The surface this nanobody covers is a patch of helices and neighbouring loops, with both nonpolar and charged side chains, on a response regulator receiver domain-containing protein from Undibacterium.

Target sequence: MINPLSENIYDSSPGNEASAQADTGLHILVVEDNQDLLEMLCEMLDLIGHHPMPAGSGERALELLQQRRYDVLLTDINLPKMSGIALGKQAVEDAPDMHIIFSSGHGAHIQTYVNFPCHVLTKPFELSQIQQILDGFK

Starting nanobody: QWQLVESGGGLVQAGGSLRLSCTASGFTISKYDVGWYRQTAGNEREWVADIYSGGFIEKADSVKGRFTISRDNAKNTVYLQMNSLKPEDTAVYYCAAGKILTPLNAHWGQGTPVTVSS

Computed backbone of the complex, before any changes:
């Protein structure tokens, strides 16, 4: 019973409706003050099957966190009006199971100083680096 | 009862240095995350640097290499050492403390003005 549908879903044919398989996409709040980078990150995440929500500021991200639950926070550390680390602390305080990814221009050892699990992506990063981290959350 | 008092602001020429102090009374500053922010007329406050209760330090890109944040637990004080000052560093500088440093959760000082002349 399952085999014909499962094989069709895994077939790499050019079908546009190949997503009949259960939705395993994560809901990701993406926080970045650079609008071009924010749009690119959201497009990359959508391309690999996730559900990004853009936030152009830490303040907007805090508002969105009050409105609904997310699986992942992906935030730039250097936000103009607050630190992305403070945003991550607030997100974990409100939702302890949320996964946190910090985007940094430097290779920072943030994991040794915060008291919650997190990942760090050093800019510039590739889609495959994000995908590998996200696959570990499923 | 809980107070944060900033001091050390003033007028300085471009290329100069200032050291700002943020002294806490009524609580132990090392138990909290502490940050410096700045605000120019007509603009929202801008994050400058944080020192976390565990000692981790983070600085905004705009001040990296020029500003240093530190803490003296015996004096219950956090410092912002500002070097190589530029006219665009002109602002009122605010200290903030909290378990989580967000605009809604932080306790704020009164601010100390810094003017950098060209």

All structures and binding outcomes here are computed, not measured. Numbering runs sequentially along each chain, rather than by an antibody scheme. Each mutant is built from the running best and ranked against it, and only improvements carry forward.

## Tyrosine at 100

Q: Binder I100, in CDR3, rests against target K89, Q90 and E93. Would I to Y at position 100 mature affinity?

A: No, it erodes predicted affinity. The mutant has no reliable placement, perhaps because the ring fits poorly here.

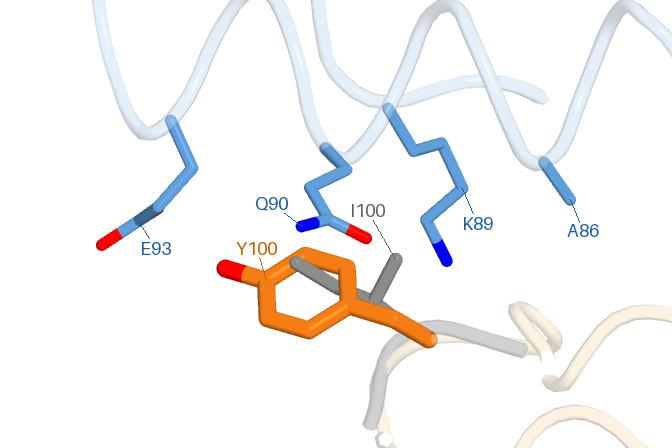
I to Y at position 100, old side chain gray and new orange, with target A86, K89, Q90 and E93 in blue. Each close-up shows one of several predicted models, with close polar atoms joined by dashes; the text follows the consensus of the predictions, so the two can differ.

## Aspartate at 102

Q: Binder T102, in CDR3, touches target L62 and M82. What does T to D at position 102 do to binding?

A: Predicted binding is greatly reduced, with no dependable pose. A charge is probably costly beside these nonpolar residues.

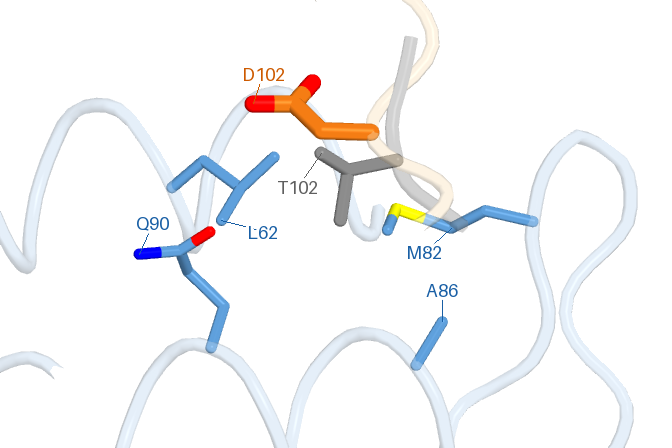
T to D at position 102, with target L62, M82, A86 and Q90.

## Tyrosine at 56

Q: Binder F56, in CDR2, lies against target I85, I110 and Y113. Does F to Y at position 56 weaken or strengthen binding?

A: It strengthens predicted binding, and Y56 is kept. The ring meets the same residues, so contacts alone don't explain the gain.

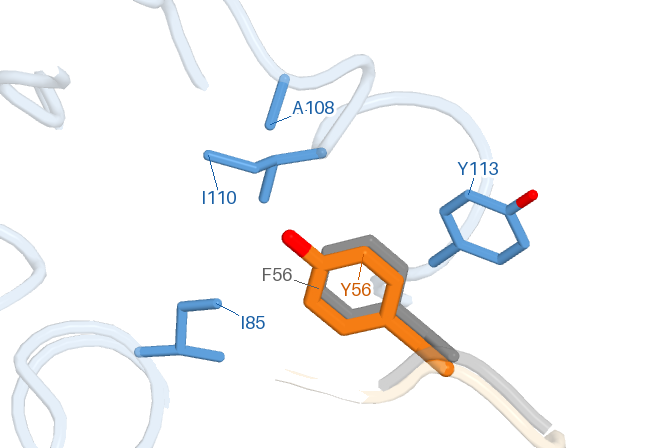
F to Y at position 56, with target I85, I110 and Y113.

## Threonine at 54

Q: Binder G54, in CDR2, makes no consistent target contact. If I can only afford improvements, does G to T at position 54 qualify?

A: It doesn't; predicted binding is about flat. Threonine grazes target Y113, while binder E58 loses contact with target I85 and binder D61 loses a hydrogen bond to target N78, possibly cancelling any benefit.

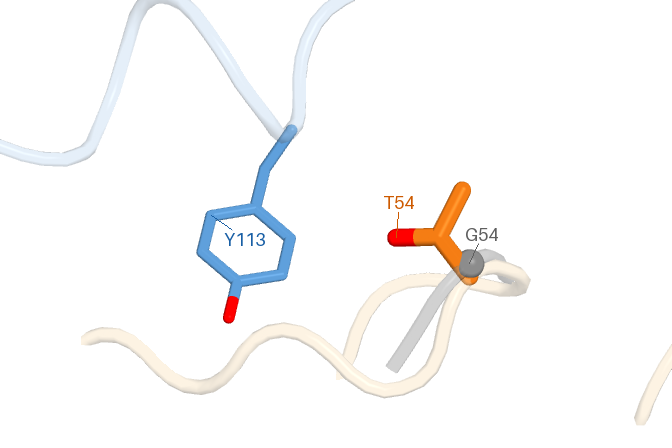
G to T at position 54, with target Y113.

## Tyrosine at 33

Q: Binder D33, in CDR1, forms a salt bridge with target K89. Does D to Y at position 33 give a poorer binder than the running best?

A: Yes, it is predicted to be far poorer. No clear pose emerges, probably because neutral tyrosine cannot replace the charge pairing.

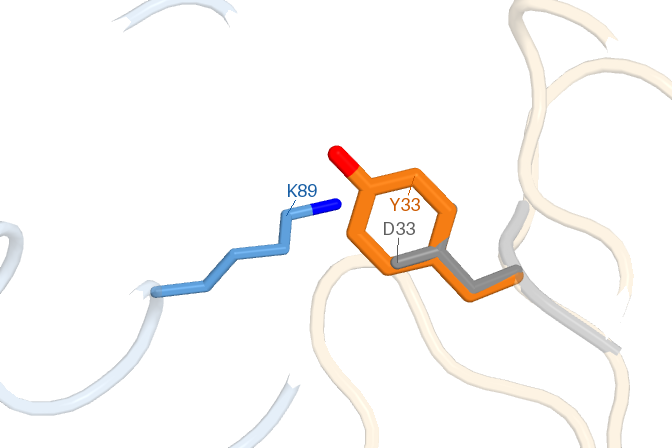
D to Y at position 33, laid onto the earlier design's pose, with target K89.

## Tyrosine at 59

Q: Binder K59, in CDR2, brushes target N78. Would K to Y at position 59 mature affinity?

A: No, modelled affinity stays about level. A backbone hydrogen bond forms with target N78, but the side chain seems to contribute little.

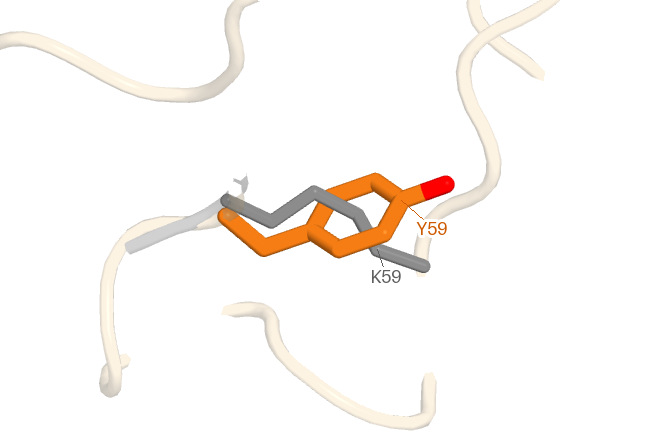
K to Y at position 59, with no target residue near enough to draw.

## Leucine at 52

Q: Binder Y52, in CDR2, hydrogen-bonds to target S83 and leans on target I85. What follows from Y to L at position 52?

A: Predicted binding is greatly enhanced, and L52 joins the running best. Leucine gives up the hydrogen bond but still meets target I85, and binder K59 gains a backbone hydrogen bond to target N78. A smaller nonpolar side chain may let the loop settle better, outweighing the lost polar contact.

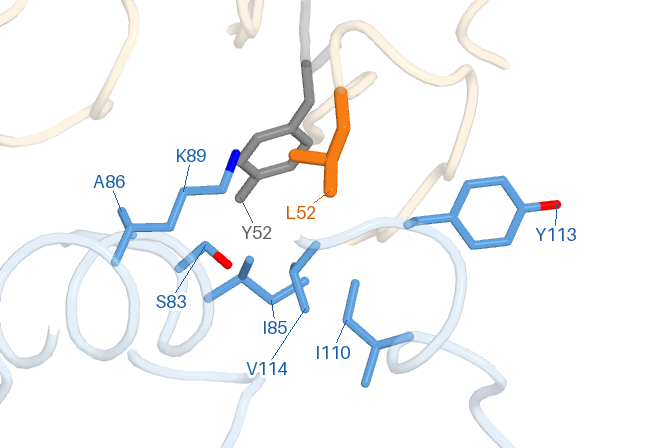
Y to L at position 52, with target residues including S83 and I85.

## Tryptophan at 56

Q: Binder Y56 sits against target I85, I110 and Y113. Does Y to W at position 56 weaken or strengthen binding?

A: It weakens computed binding. Tryptophan retains target I110 and Y113 but trades I85 for H109, suggesting that the larger ring shifts off part of the nonpolar patch.

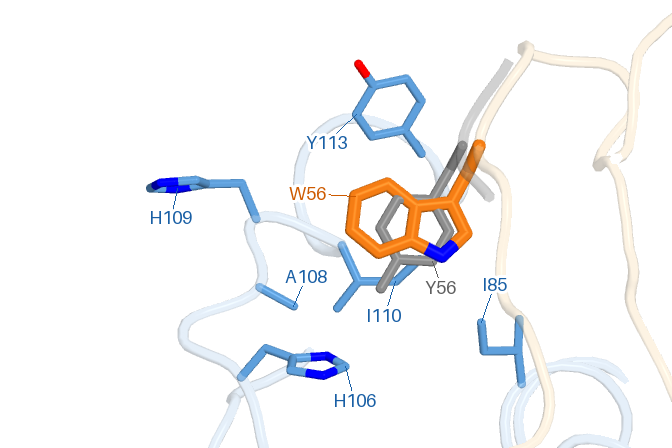
Y to W at position 56, with target I85, H109, I110 and Y113.

## Leucine at 33

Q: Binder D33 pairs with target K89. Does D to L at position 33 qualify as an improvement?

A: It doesn't; predicted binding falls sharply, leaving the pose uncertain. Leucine roughly resembles aspartate in shape, which points to the missing charge as the cause.

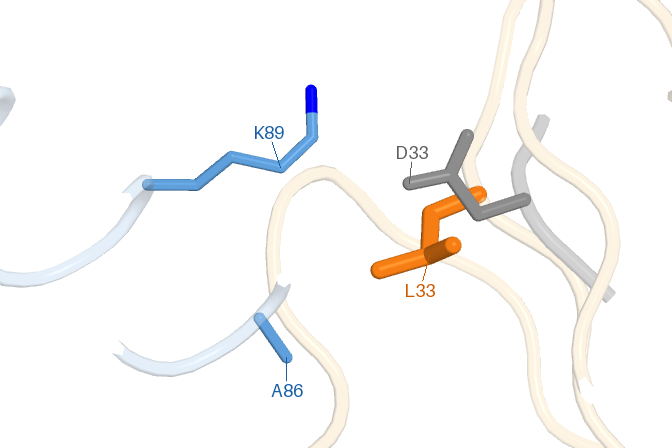
D to L at position 33, with target A86 and K89.

## Tryptophan at 33

Q: Binder D33 offsets the positive charge of target K89. Does D to W at position 33 make a poorer binder?

A: Yes, far poorer in the prediction, with no settled placement. Like tyrosine and leucine, tryptophan cannot form the salt bridge, their likely shared problem.

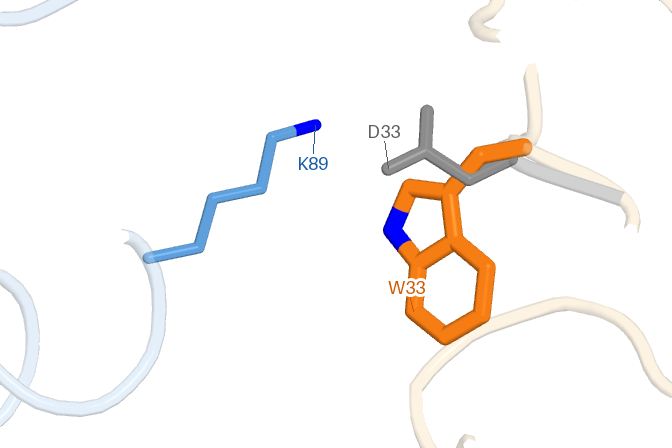
D to W at position 33, laid onto the earlier design's pose, with target K89.

## Tryptophan at 55

Q: Binder G55, in CDR2, just reaches target Y113. Would G to W at position 55 mature affinity?

A: No, it severely erodes expected affinity. Tryptophan presses against target Y113 and binder I100 gains target A86, so the contacts don't explain the loss. The loop may need glycine's backbone freedom.

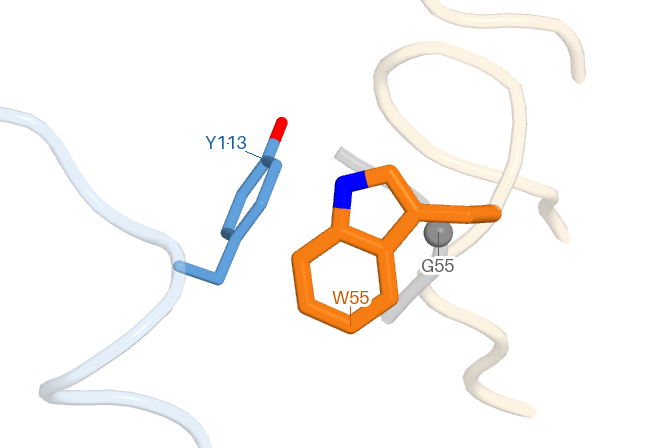
G to W at position 55, with target Y113.

## Valine at 56

Q: The ring of binder Y56 spans target I85, I110 and Y113. How does Y to V at position 56 affect binding?

A: Modelled binding is much reduced, and no trustworthy pose remains. Valine is probably too short to cover this patch.

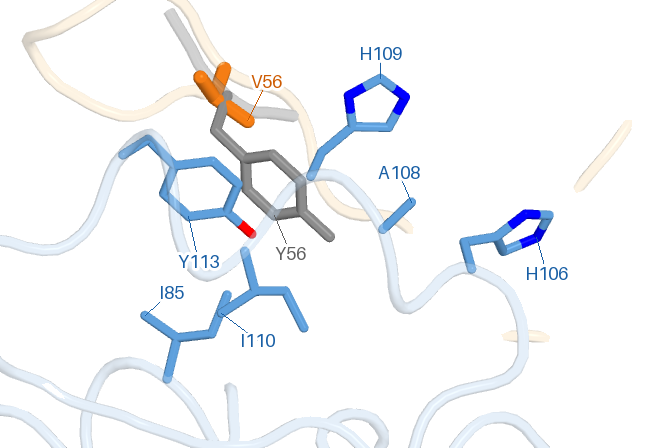
Y to V at position 56, with target I85, I110 and Y113.

## Isoleucine at 102

Q: Binder T102 contacts target L62 and M82. Does T to I at position 102 weaken or strengthen binding?

A: It strengthens predicted binding, so I102 carries forward. Isoleucine meets target L62 and A86, and binder I100 also reaches A86. A better nonpolar fit seems to outweigh the loss of a hydrogen bond between binder N105 and target Q90.

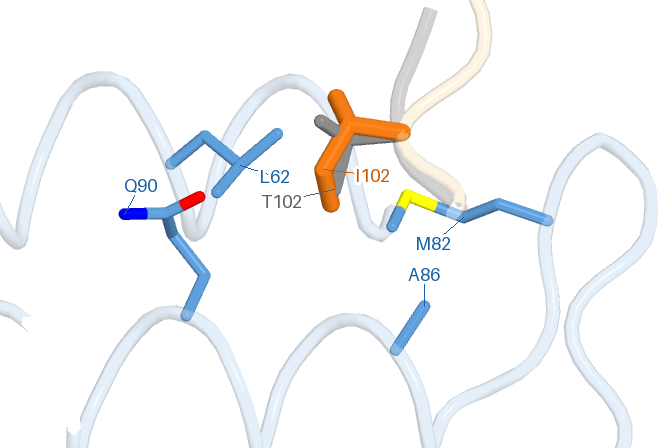
T to I at position 102, with target L62, M82, A86 and Q90.

## Threonine at 54, revisited

Q: With L52 and I102 in the binder, its G54 lightly touches target Y113. On a budget for improvements only, does G to T at position 54 qualify?

A: It qualifies; predicted binding rises, and T54 is kept. Threonine lies against target Y113 and hydrogen-bonds to its backbone. This change made little difference earlier, so the intervening changes may have brought the loop into reach.

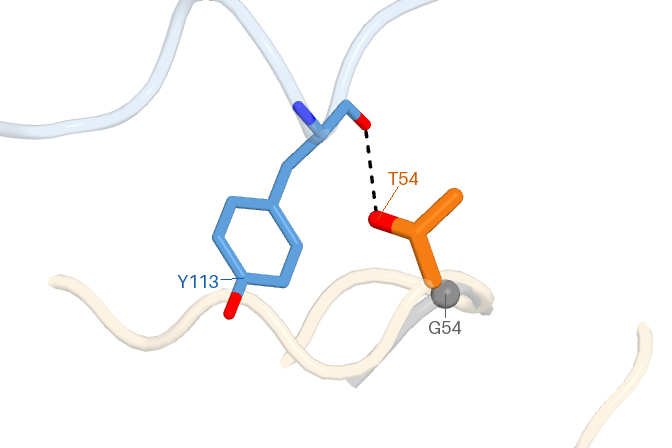
G to T at position 54, with target Y113.

## Histidine at 59

Q: Binder K59 makes a backbone hydrogen bond to target N78. Does K to H at position 59 give a poorer binder?

A: No, it is predicted to be roughly equivalent. Histidine only skims target N78, again suggesting a tolerant position. K59 stays.

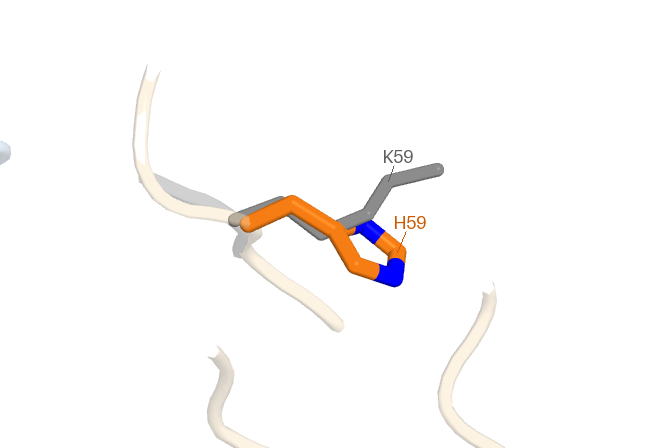
K to H at position 59, with no target residue near enough to draw.

## Leucine at 100

Q: Binder I100 now touches target A86, K89, Q90 and E93. Would I to L at position 100 mature affinity?

A: No, computed affinity declines. Leucine keeps target K89 and Q90 but loses A86 and E93. Since the two side chains are the same size, isoleucine's branching probably matters.

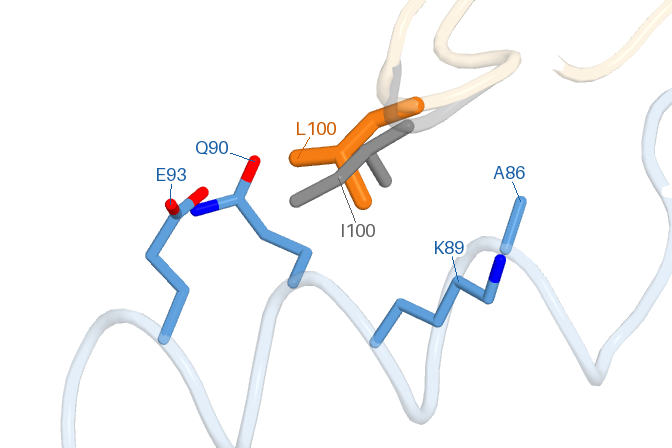
I to L at position 100, with target A86, K89, Q90 and E93.

## Aspartate at 102, revisited

Q: Binder I102 nestles against target L62 and A86. What is the consequence of I to D at position 102?

A: Predicted binding is greatly reduced. Aspartate makes only glancing contact with target L62 and Q90, again suggesting that this nonpolar spot disfavors a negative charge.

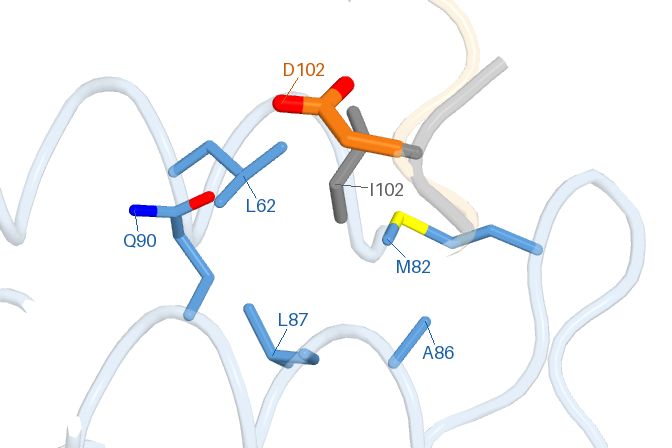
I to D at position 102, with target L62, M82, A86 and Q90.

## What the predictions favor

The best design overall carries L52, T54, Y56 and I102, and is predicted to bind far better than the start, with a well-defined interface.

Final nanobody: QWQLVESGGGLVQAGGSLRLSCTASGFTISKYDVGWYRQTAGNEREWVADILSTGYIEKADSVKGRFTISRDNAKNTVYLQMNSLKPEDTAVYYCAAGKILIPLNAHWGQGTPVTVSS

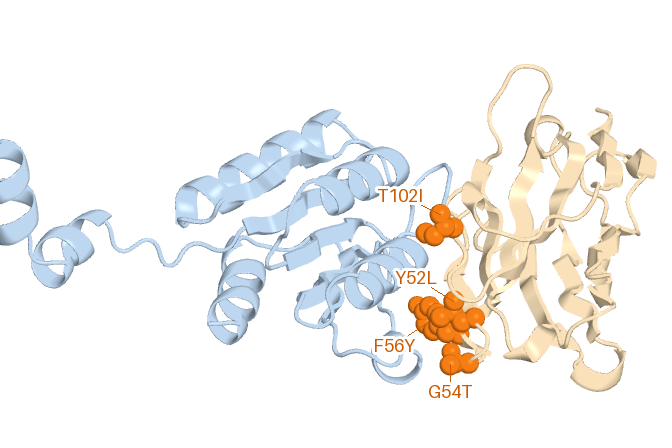
The final complex, target pale blue and binder pale orange, with side chains that differ from the start as orange spheres.

The predictions favor aspartate at binder position 33, opposite target K89, along with closely fitted nonpolar contacts. In CDR2, that means leucine at 52 against target I85, tyrosine at 56 across target I85, I110 and Y113, and, in the later background, threonine at 54 bonding to the backbone of target Y113. In CDR3, isoleucine suits both 100, along the target helix from A86 to E93, and 102, beside target L62.

The binder's framework also contributes, though it is not varied here: W47 covers the target loop around M82, and E44 pairs with target K81. Binder position 59 tolerates both replacements tried.

The predictions argue against removing the binder's charge at 33, placing aspartate at 102, putting tryptophan at 55, using tryptophan or valine at 56, and exchanging isoleucine at 100 for leucine or tyrosine.